Client: The target is a TfoX/Sxy family protein from Alphaproteobacteria.

Target sequence: MSLQLARAQAEEIAERIAGLGPVAVTRFFSGAGLVLEGVQFAFVIAGSLYLKVDDETRPQFEAAGAAPFSYSGPKKQVVVTSYYETPASVLEEDDTLTAWAADAFGAARRTQAKKPKRARKPKAAKSS

Starting minibinder: MKEEELEKLLRELRKAVREYREIMEALREYEKNGGFDLEVFEEMYKTFKEDFMDILEELEKLQ

Computed backbone of the complex, before any changes:
Amino acid sequence: MSLQLARAQAEEIAERIAGLGPVAVTRFFSGAGLVLEGVQFAFVIAGSLYLKVDDETRPQFEAAGAAPFSYSGPKKQVVVTSYYETPASVLEEDDTLTAWAADAFGAARRTQAKKPKRARKPKAAKSS
Amino acid sequence: MKEEELEKLLRELRKAVREYREIMEALREYEKNGGFDLEVFEEMYKTFKEDFMDILEELEKLQ
Repeated sequence: MSLQLARAQAEEIAERIAGLGPVAVTRFFSGAGLVLEGVQFAFVIAGSLYLKVDDETRPQFEAAGAAPFSYSGPKKQVVVTSYYETPASVLEEDDTLTAWAADAFGAARRTQAKKPKRARKPKAAKSS
Repeated sequence: MKEEELEKLLRELRKAVREYREIMEALREYEKNGGFDLEVFEEMYKTFKEDFMDILEELEKLQ
């Protein structure tokens, strides 16, 4: 029941930000993920939209008073600093939301490009 | 062993079981579509592993 609601909420967000391109909705833990071009840049859990950040974009979330995603682990609170709650003022207008979602997609792509291990399949271009 | 210590350990164990289920479901989702953000998984798994090992150590003291 809560997964169905999270999926519906994520699908509504995907429609509001359709200017980015064809955003797919996937399952993500107890909620739903938002994916563009095979790269996750957001998720919805417990009725809140969280956007991917990196060092370039995190300051604007902190300046708006937004908090990172967190949950209760077995013994301690876990803070996921790569995703921040979307400010309420951003959610109010589709153009603003789309701009922040574009920044989240950019952060997600920059993070993926910095990983030390290759995530892409090798190209089979060589004749040997 | 105090009743409070046992109740705390049981709460921690229940949370660990729930988190383990979330981790296993996340792995299945990653296998299906690949669009899953592994950075979040890695952050969750690291903390889960540390907490679970602490719970196991506490359980061994009961034996």

Consultant: Every structure and binding outcome here comes from computation, and nothing has been measured.

Client: What happens if the binder takes E to D at position 12, F to Y at position 36 and D to L at position 37?

Consultant: Predicted affinity falls sharply, and the variant has no reliable docked position. In the starting design, E12 in the first helix forms a salt bridge with target K75. In the binder's loop, F36 rests on target F28 and F29, while D37 pairs with target K52 and hydrogen-bonds to Q40 and Y83. Leucine cannot supply that charge, a plausible cause, though the replacements are not separated.

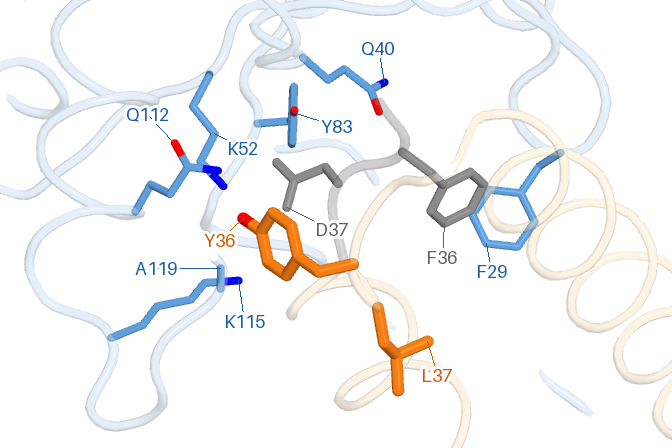
F to Y at position 36 and D to L at position 37 near target F29, Q40, K52 and Y83, with the variant laid onto the earlier pose, old side chains gray, new ones orange and target residues blue. Dashes in these pictures mark polar contacts in a single prediction; the discussion ignores those that don't recur across predictions.

Client: How about K to R at position 8 with E to P at position 22?

Consultant: Predicted affinity falls, again without a trustworthy pose. Binder K8 lies near the like charge of target K75, which arginine would not relieve. Binder E22 only grazes target F29, but proline there probably disrupts the first helix.

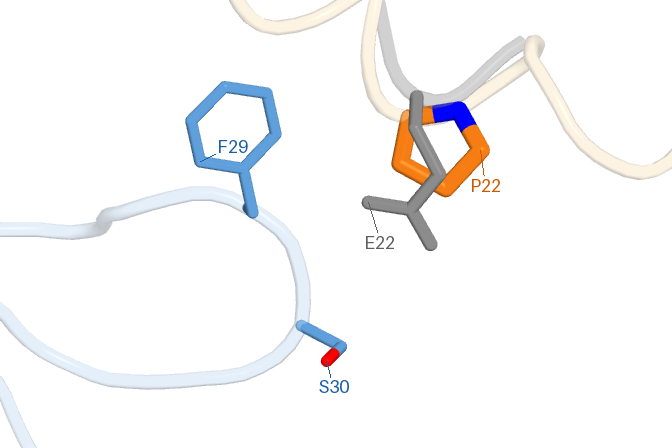
E to P at position 22, beside target F29 and S30.

Client: And E to I at position 22 with V to W at position 40?

Consultant: The pair lowers predicted affinity. Binder I22 now leans on target F29. In the second helix, W40 keeps valine's contacts with target F28 and Y83 and adds F29 and V80. However, binder A26 loses target F29 and binder F36 loses target F28, so the bulky ring may be displacing its neighbors.

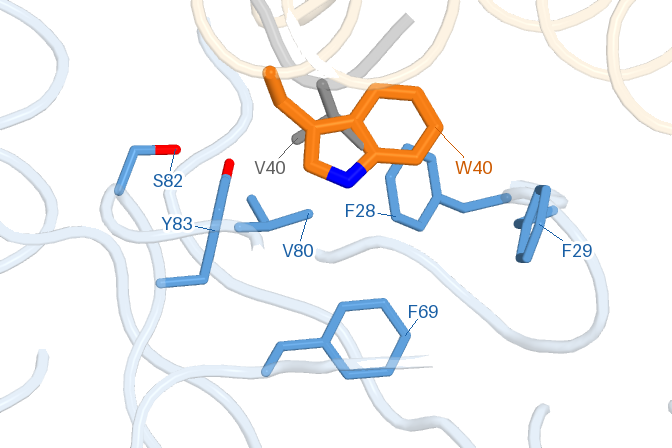
V to W at position 40, among target F28, F29, V80 and Y83.

Client: What about A to P at position 16 and E to D at position 19?

Consultant: There is a steep fall in predicted affinity, and the binder's placement becomes uncertain. Its A16 normally sits against target P74, and its E19 hydrogen-bonds to target Y71. Proline removes a backbone hydrogen bond within the first helix and aspartate has less reach, so either could contribute.

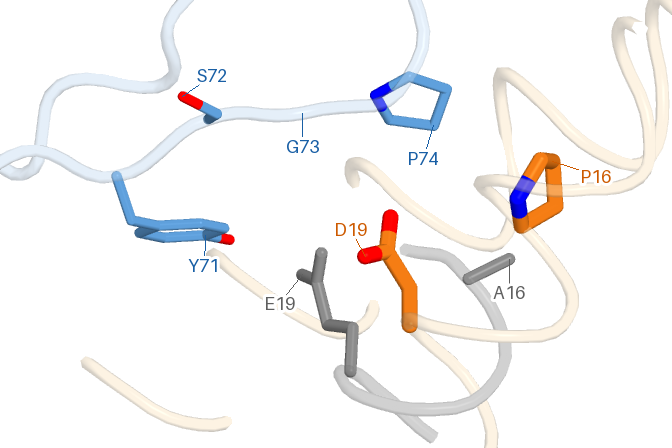
A to P at position 16 and E to D at position 19, along target Y71, S72, G73 and P74.

Client: Suppose we combine K to E at position 8, E to K at position 12 and D to G at position 54.

Consultant: Predicted affinity falls a long way, leaving no dependable model of the complex. All three positions lie near target K75. Binder E8 might attract it, but K12 puts a positive charge where its salt-bridge partner was. Glycine also removes the D54 side chain that touches K75 and may loosen the second helix. The starting design remains the incumbent.

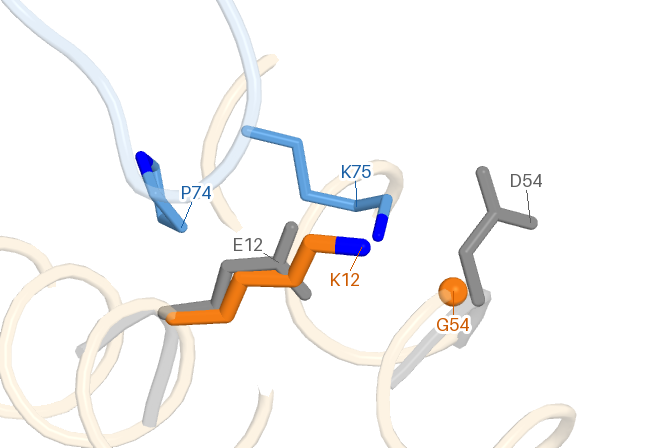
E to K at position 12 and D to G at position 54 near target P74 and K75, with the variant laid onto the earlier pose.

Client: What do E to Q at position 19 and A to T at position 26 do?

Consultant: Predicted affinity rises, making this variant the incumbent. Where binder E19 hydrogen-bonds to target Y71, Q19 bonds to the backbone of S72 and lies against G73 and P74. Binder T26 extends alanine's contact with target F29 to F28 and hydrogen-bonds to the F29 backbone. Both new side chains can donate hydrogen bonds, which likely suits these target loops, but the credit cannot be divided.

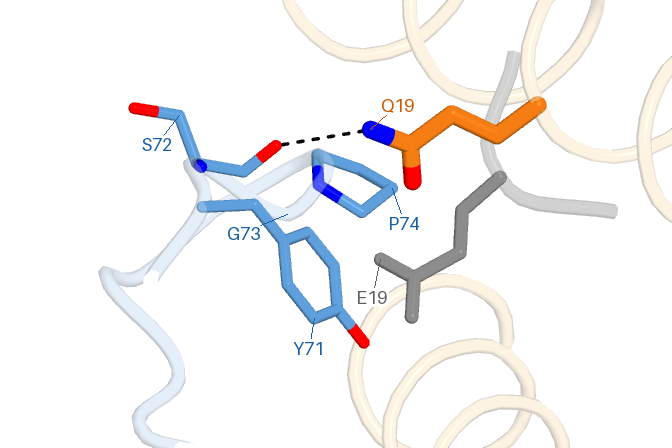
E to Q at position 19, beside target Y71, S72, G73 and P74.

Client: From there, what about E to I at position 12 and E to Q at position 25?

Consultant: Predicted affinity falls. Binder I12 still touches target P74 but gives up the salt bridge to K75. Binder Q25 stays against target R27, with a hydrogen bond in place of a salt bridge. These positive target residues seem to prefer acidic partners, although either loss could dominate.

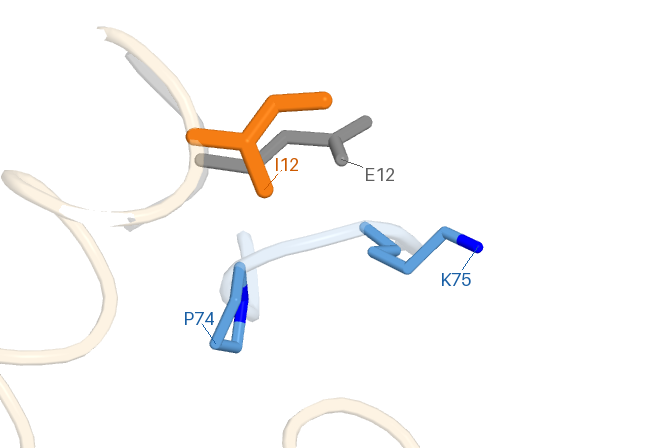
E to I at position 12, near target P74 and K75.

Client: And T to V at position 47 alone?

Consultant: It brings a large rise in predicted affinity and joins the incumbent. In the second helix, binder T47 touches target V78, whereas V47 meets both V78 and Y71. Valine is about the same size, with a methyl replacing the hydroxyl, so it probably suits this nonpolar patch better. Elsewhere, binder M44 gains target F28, and binder K15 hydrogen-bonds to the backbone of target G73.

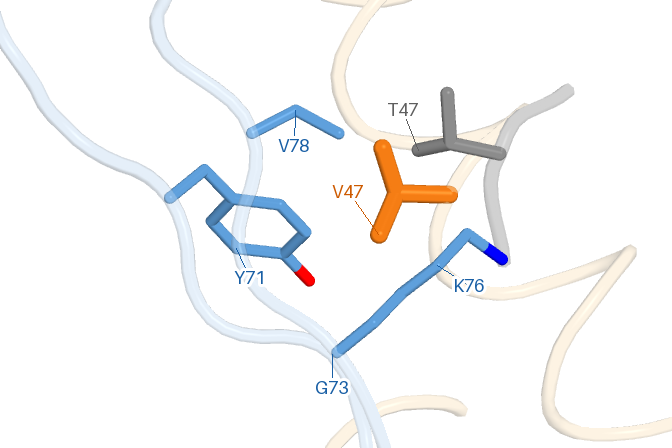
T to V at position 47, with target Y71, G73, K76 and V78.

Client: How does the binder fare with G to K at position 34, F to V at position 36 and E to Q at position 43?

Consultant: Predicted affinity rises, and all three carry forward. In the loop, K34 only brushes target T26 and V35, where glycine has no lasting contact. Binder V36 keeps phenylalanine's contact with target F28. In the second helix, Q43 stays against target V80 and adds a hydrogen bond to the V79 backbone. That bond may help, but no replacement is isolated here.

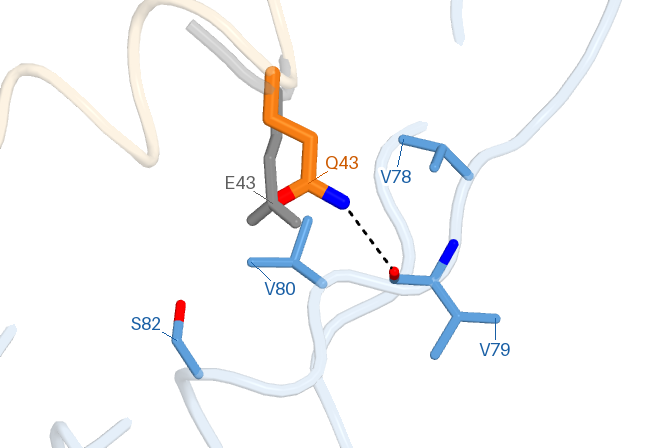
E to Q at position 43, alongside target V78, V79, V80 and S82.

Client: What about M to V at position 44?

Consultant: Predicted affinity holds about level, so the incumbent keeps methionine. Binder M44 reaches target F28, F29, F69 and Y71, while the shorter valine retains only F29 and Y71. Binder V47 also loses target Y71. Those lost contacts appear dispensable in this setting.

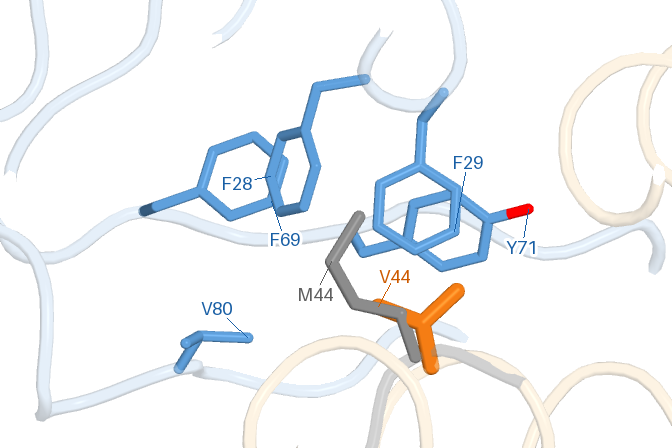
M to V at position 44, facing target F28, F29, F69 and Y71.

Client: And M to I at position 44?

Consultant: Predicted affinity is again essentially unchanged, and M44 stays. Isoleucine likewise keeps target F29 and Y71 while losing F28 and F69, and binder V47 again leaves target Y71. The site seems to accept several nonpolar shapes.

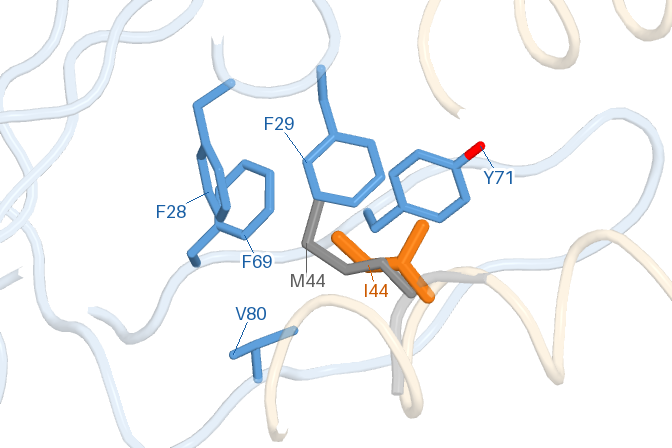
M to I at position 44, facing target F28, F29, F69 and Y71.

Client: Consider E to Q at position 12, A to V at position 16 and I to Y at position 23.

Consultant: Together they make predicted affinity fall. Binder Q12 loses the salt bridge to target K75. In the same helix, V16 still meets target P74 and Y23 still meets target F29, but binder K15 loses its hydrogen bond to target G73. Lost charge or added bulk could be responsible.

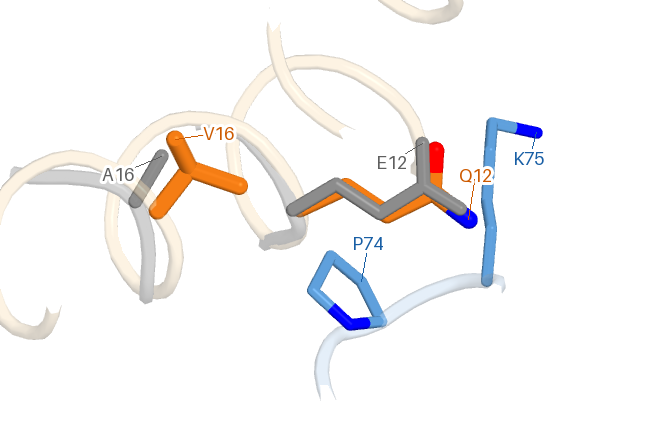
E to Q at position 12 and A to V at position 16, near target P74 and K75.

Client: What if I to Y at position 23 comes with M to V at position 44?

Consultant: Predicted affinity falls heavily. Both new side chains touch target F29, but V44 lacks methionine's reach to target F28 and F69. Binder K15 and Q43 lose their hydrogen bonds to the backbone of target G73 and V79, respectively. Since V44 alone is tolerated, suspicion falls on tyrosine or the combination.

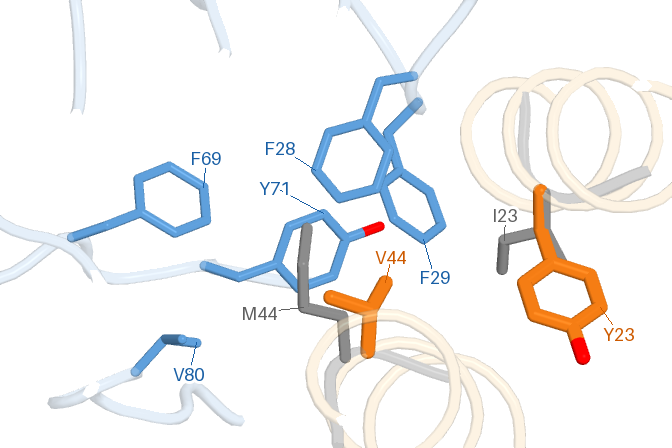
I to Y at position 23 and M to V at position 44, with target F28, F29, F69 and Y71.

Client: Then I to Y at position 23 by itself?

Consultant: Predicted affinity falls, though less than with V44. Tyrosine touches target F29 just as isoleucine does, so that contact does not explain it. Binder K15 gains hydrogen bonds to target S72, but binder M44, V47 and I55 lose target F28, Y71 and P74, respectively. The larger ring may shift how the helices sit, a change that V44 seems to make more costly.

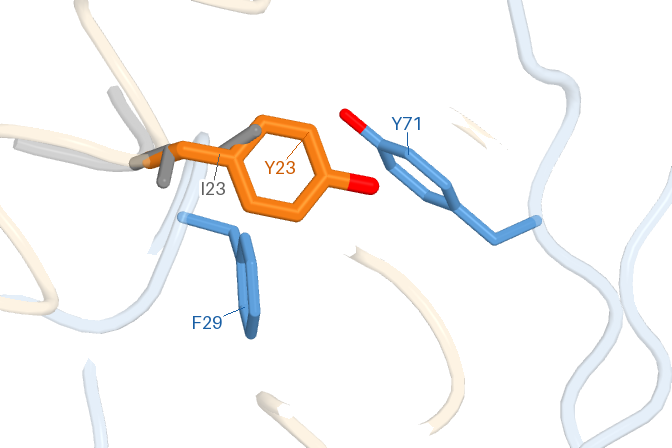
I to Y at position 23, near target F29 and Y71.

Client: What does V to D at position 40 do?

Consultant: The fall in predicted affinity is large, and no convincing pose remains. In the incumbent, binder V40 nestles against target V80 and Y83. Aspartate would put a charge on that largely nonpolar surface, probably at a high cost in shedding water. With the earlier tryptophan variant, this suggests a compact hydrophobic side chain fits best.

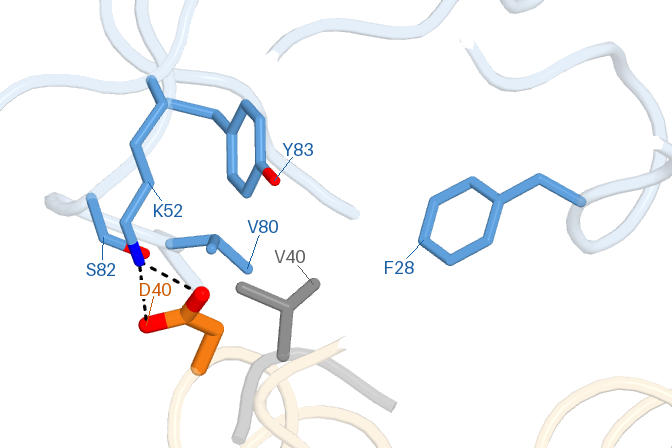
V to D at position 40, among target F28, K52, V80 and Y83.

Client: How about E to Q at position 12 with I to Y at position 23?

Consultant: This variant shows a fall in predicted affinity. Binder Q12 touches target K75 without a salt bridge and leaves P74. Binder Y23 stays on target F29, with much the same surrounding shifts as before. Tyrosine alone already produces a fall, so the cost of neutralizing E12 is unclear.

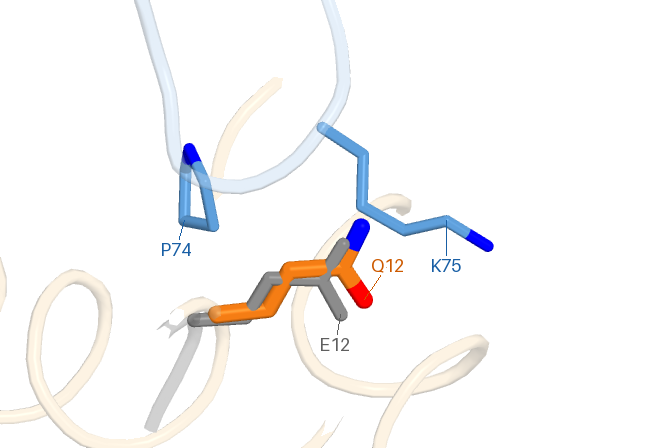
E to Q at position 12, beside target P74 and K75.

Client: And E to R at position 22 with F to R at position 41?

Consultant: Predicted affinity falls markedly. Binder E22 lies against target F29 and S30, and binder F41 meets F29 from the second helix, whereas both arginines scarcely reach that ring. Binder I23 also loses target F29, and binder T26 loses its hydrogen bond to the F29 backbone. The charged replacements appear to break up the nonpolar cluster there.

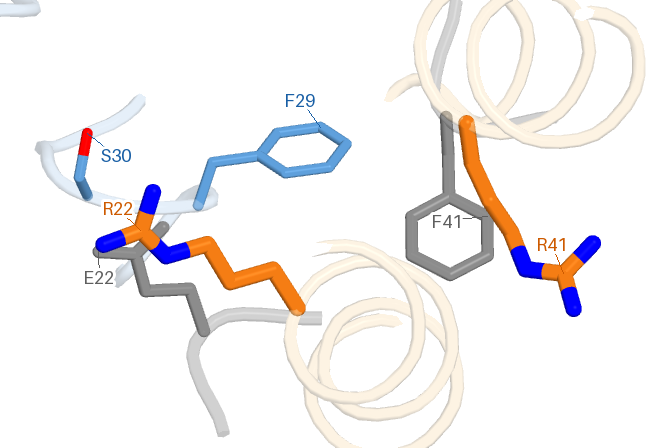
E to R at position 22 and F to R at position 41, around target F29 and S30.

Client: Which design comes out best overall?

Consultant: The incumbent carrying Q19, T26, K34, V36, Q43 and V47. Its predicted affinity is far above the starting design's, and its interface is modelled with confidence.

Final sequence: MKEEELEKLLRELRKAVRQYREIMETLREYEKNKGVDLEVFEQMYKVFKEDFMDILEELEKLQ

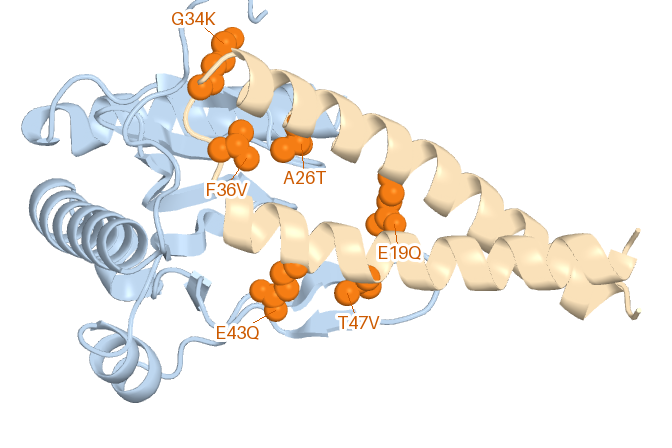
The whole final complex, with the target pale blue, the binder pale orange and side chains that differ from the start as orange spheres.

Client: So what does this target want from a binder?

Consultant: The predictions favor modestly sized nonpolar side chains at the center: binder V47 against target Y71 and V78, V40 against target V80 and Y83, and I23 against target F29. Single replacements support each of those choices. Binder F41 also covers target F29, while position 44 accepts methionine, valine or isoleucine in an otherwise unchanged incumbent.

Around that center, they favor neutral polar residues that hydrogen-bond to the target's backbone: binder Q19 to S72, T26 to F29 and Q43 to V79. They also favor keeping binder E12, E25 and D37 opposite target K75, R27 and K52, respectively. This evidence is weaker, since those positions only change alongside others.

The predictions argue against charge at binder position 40 and tyrosine at 23. Less conclusively, they discourage tryptophan at 40, arginines around target F29, a positive charge at binder position 12 and proline within the first helix.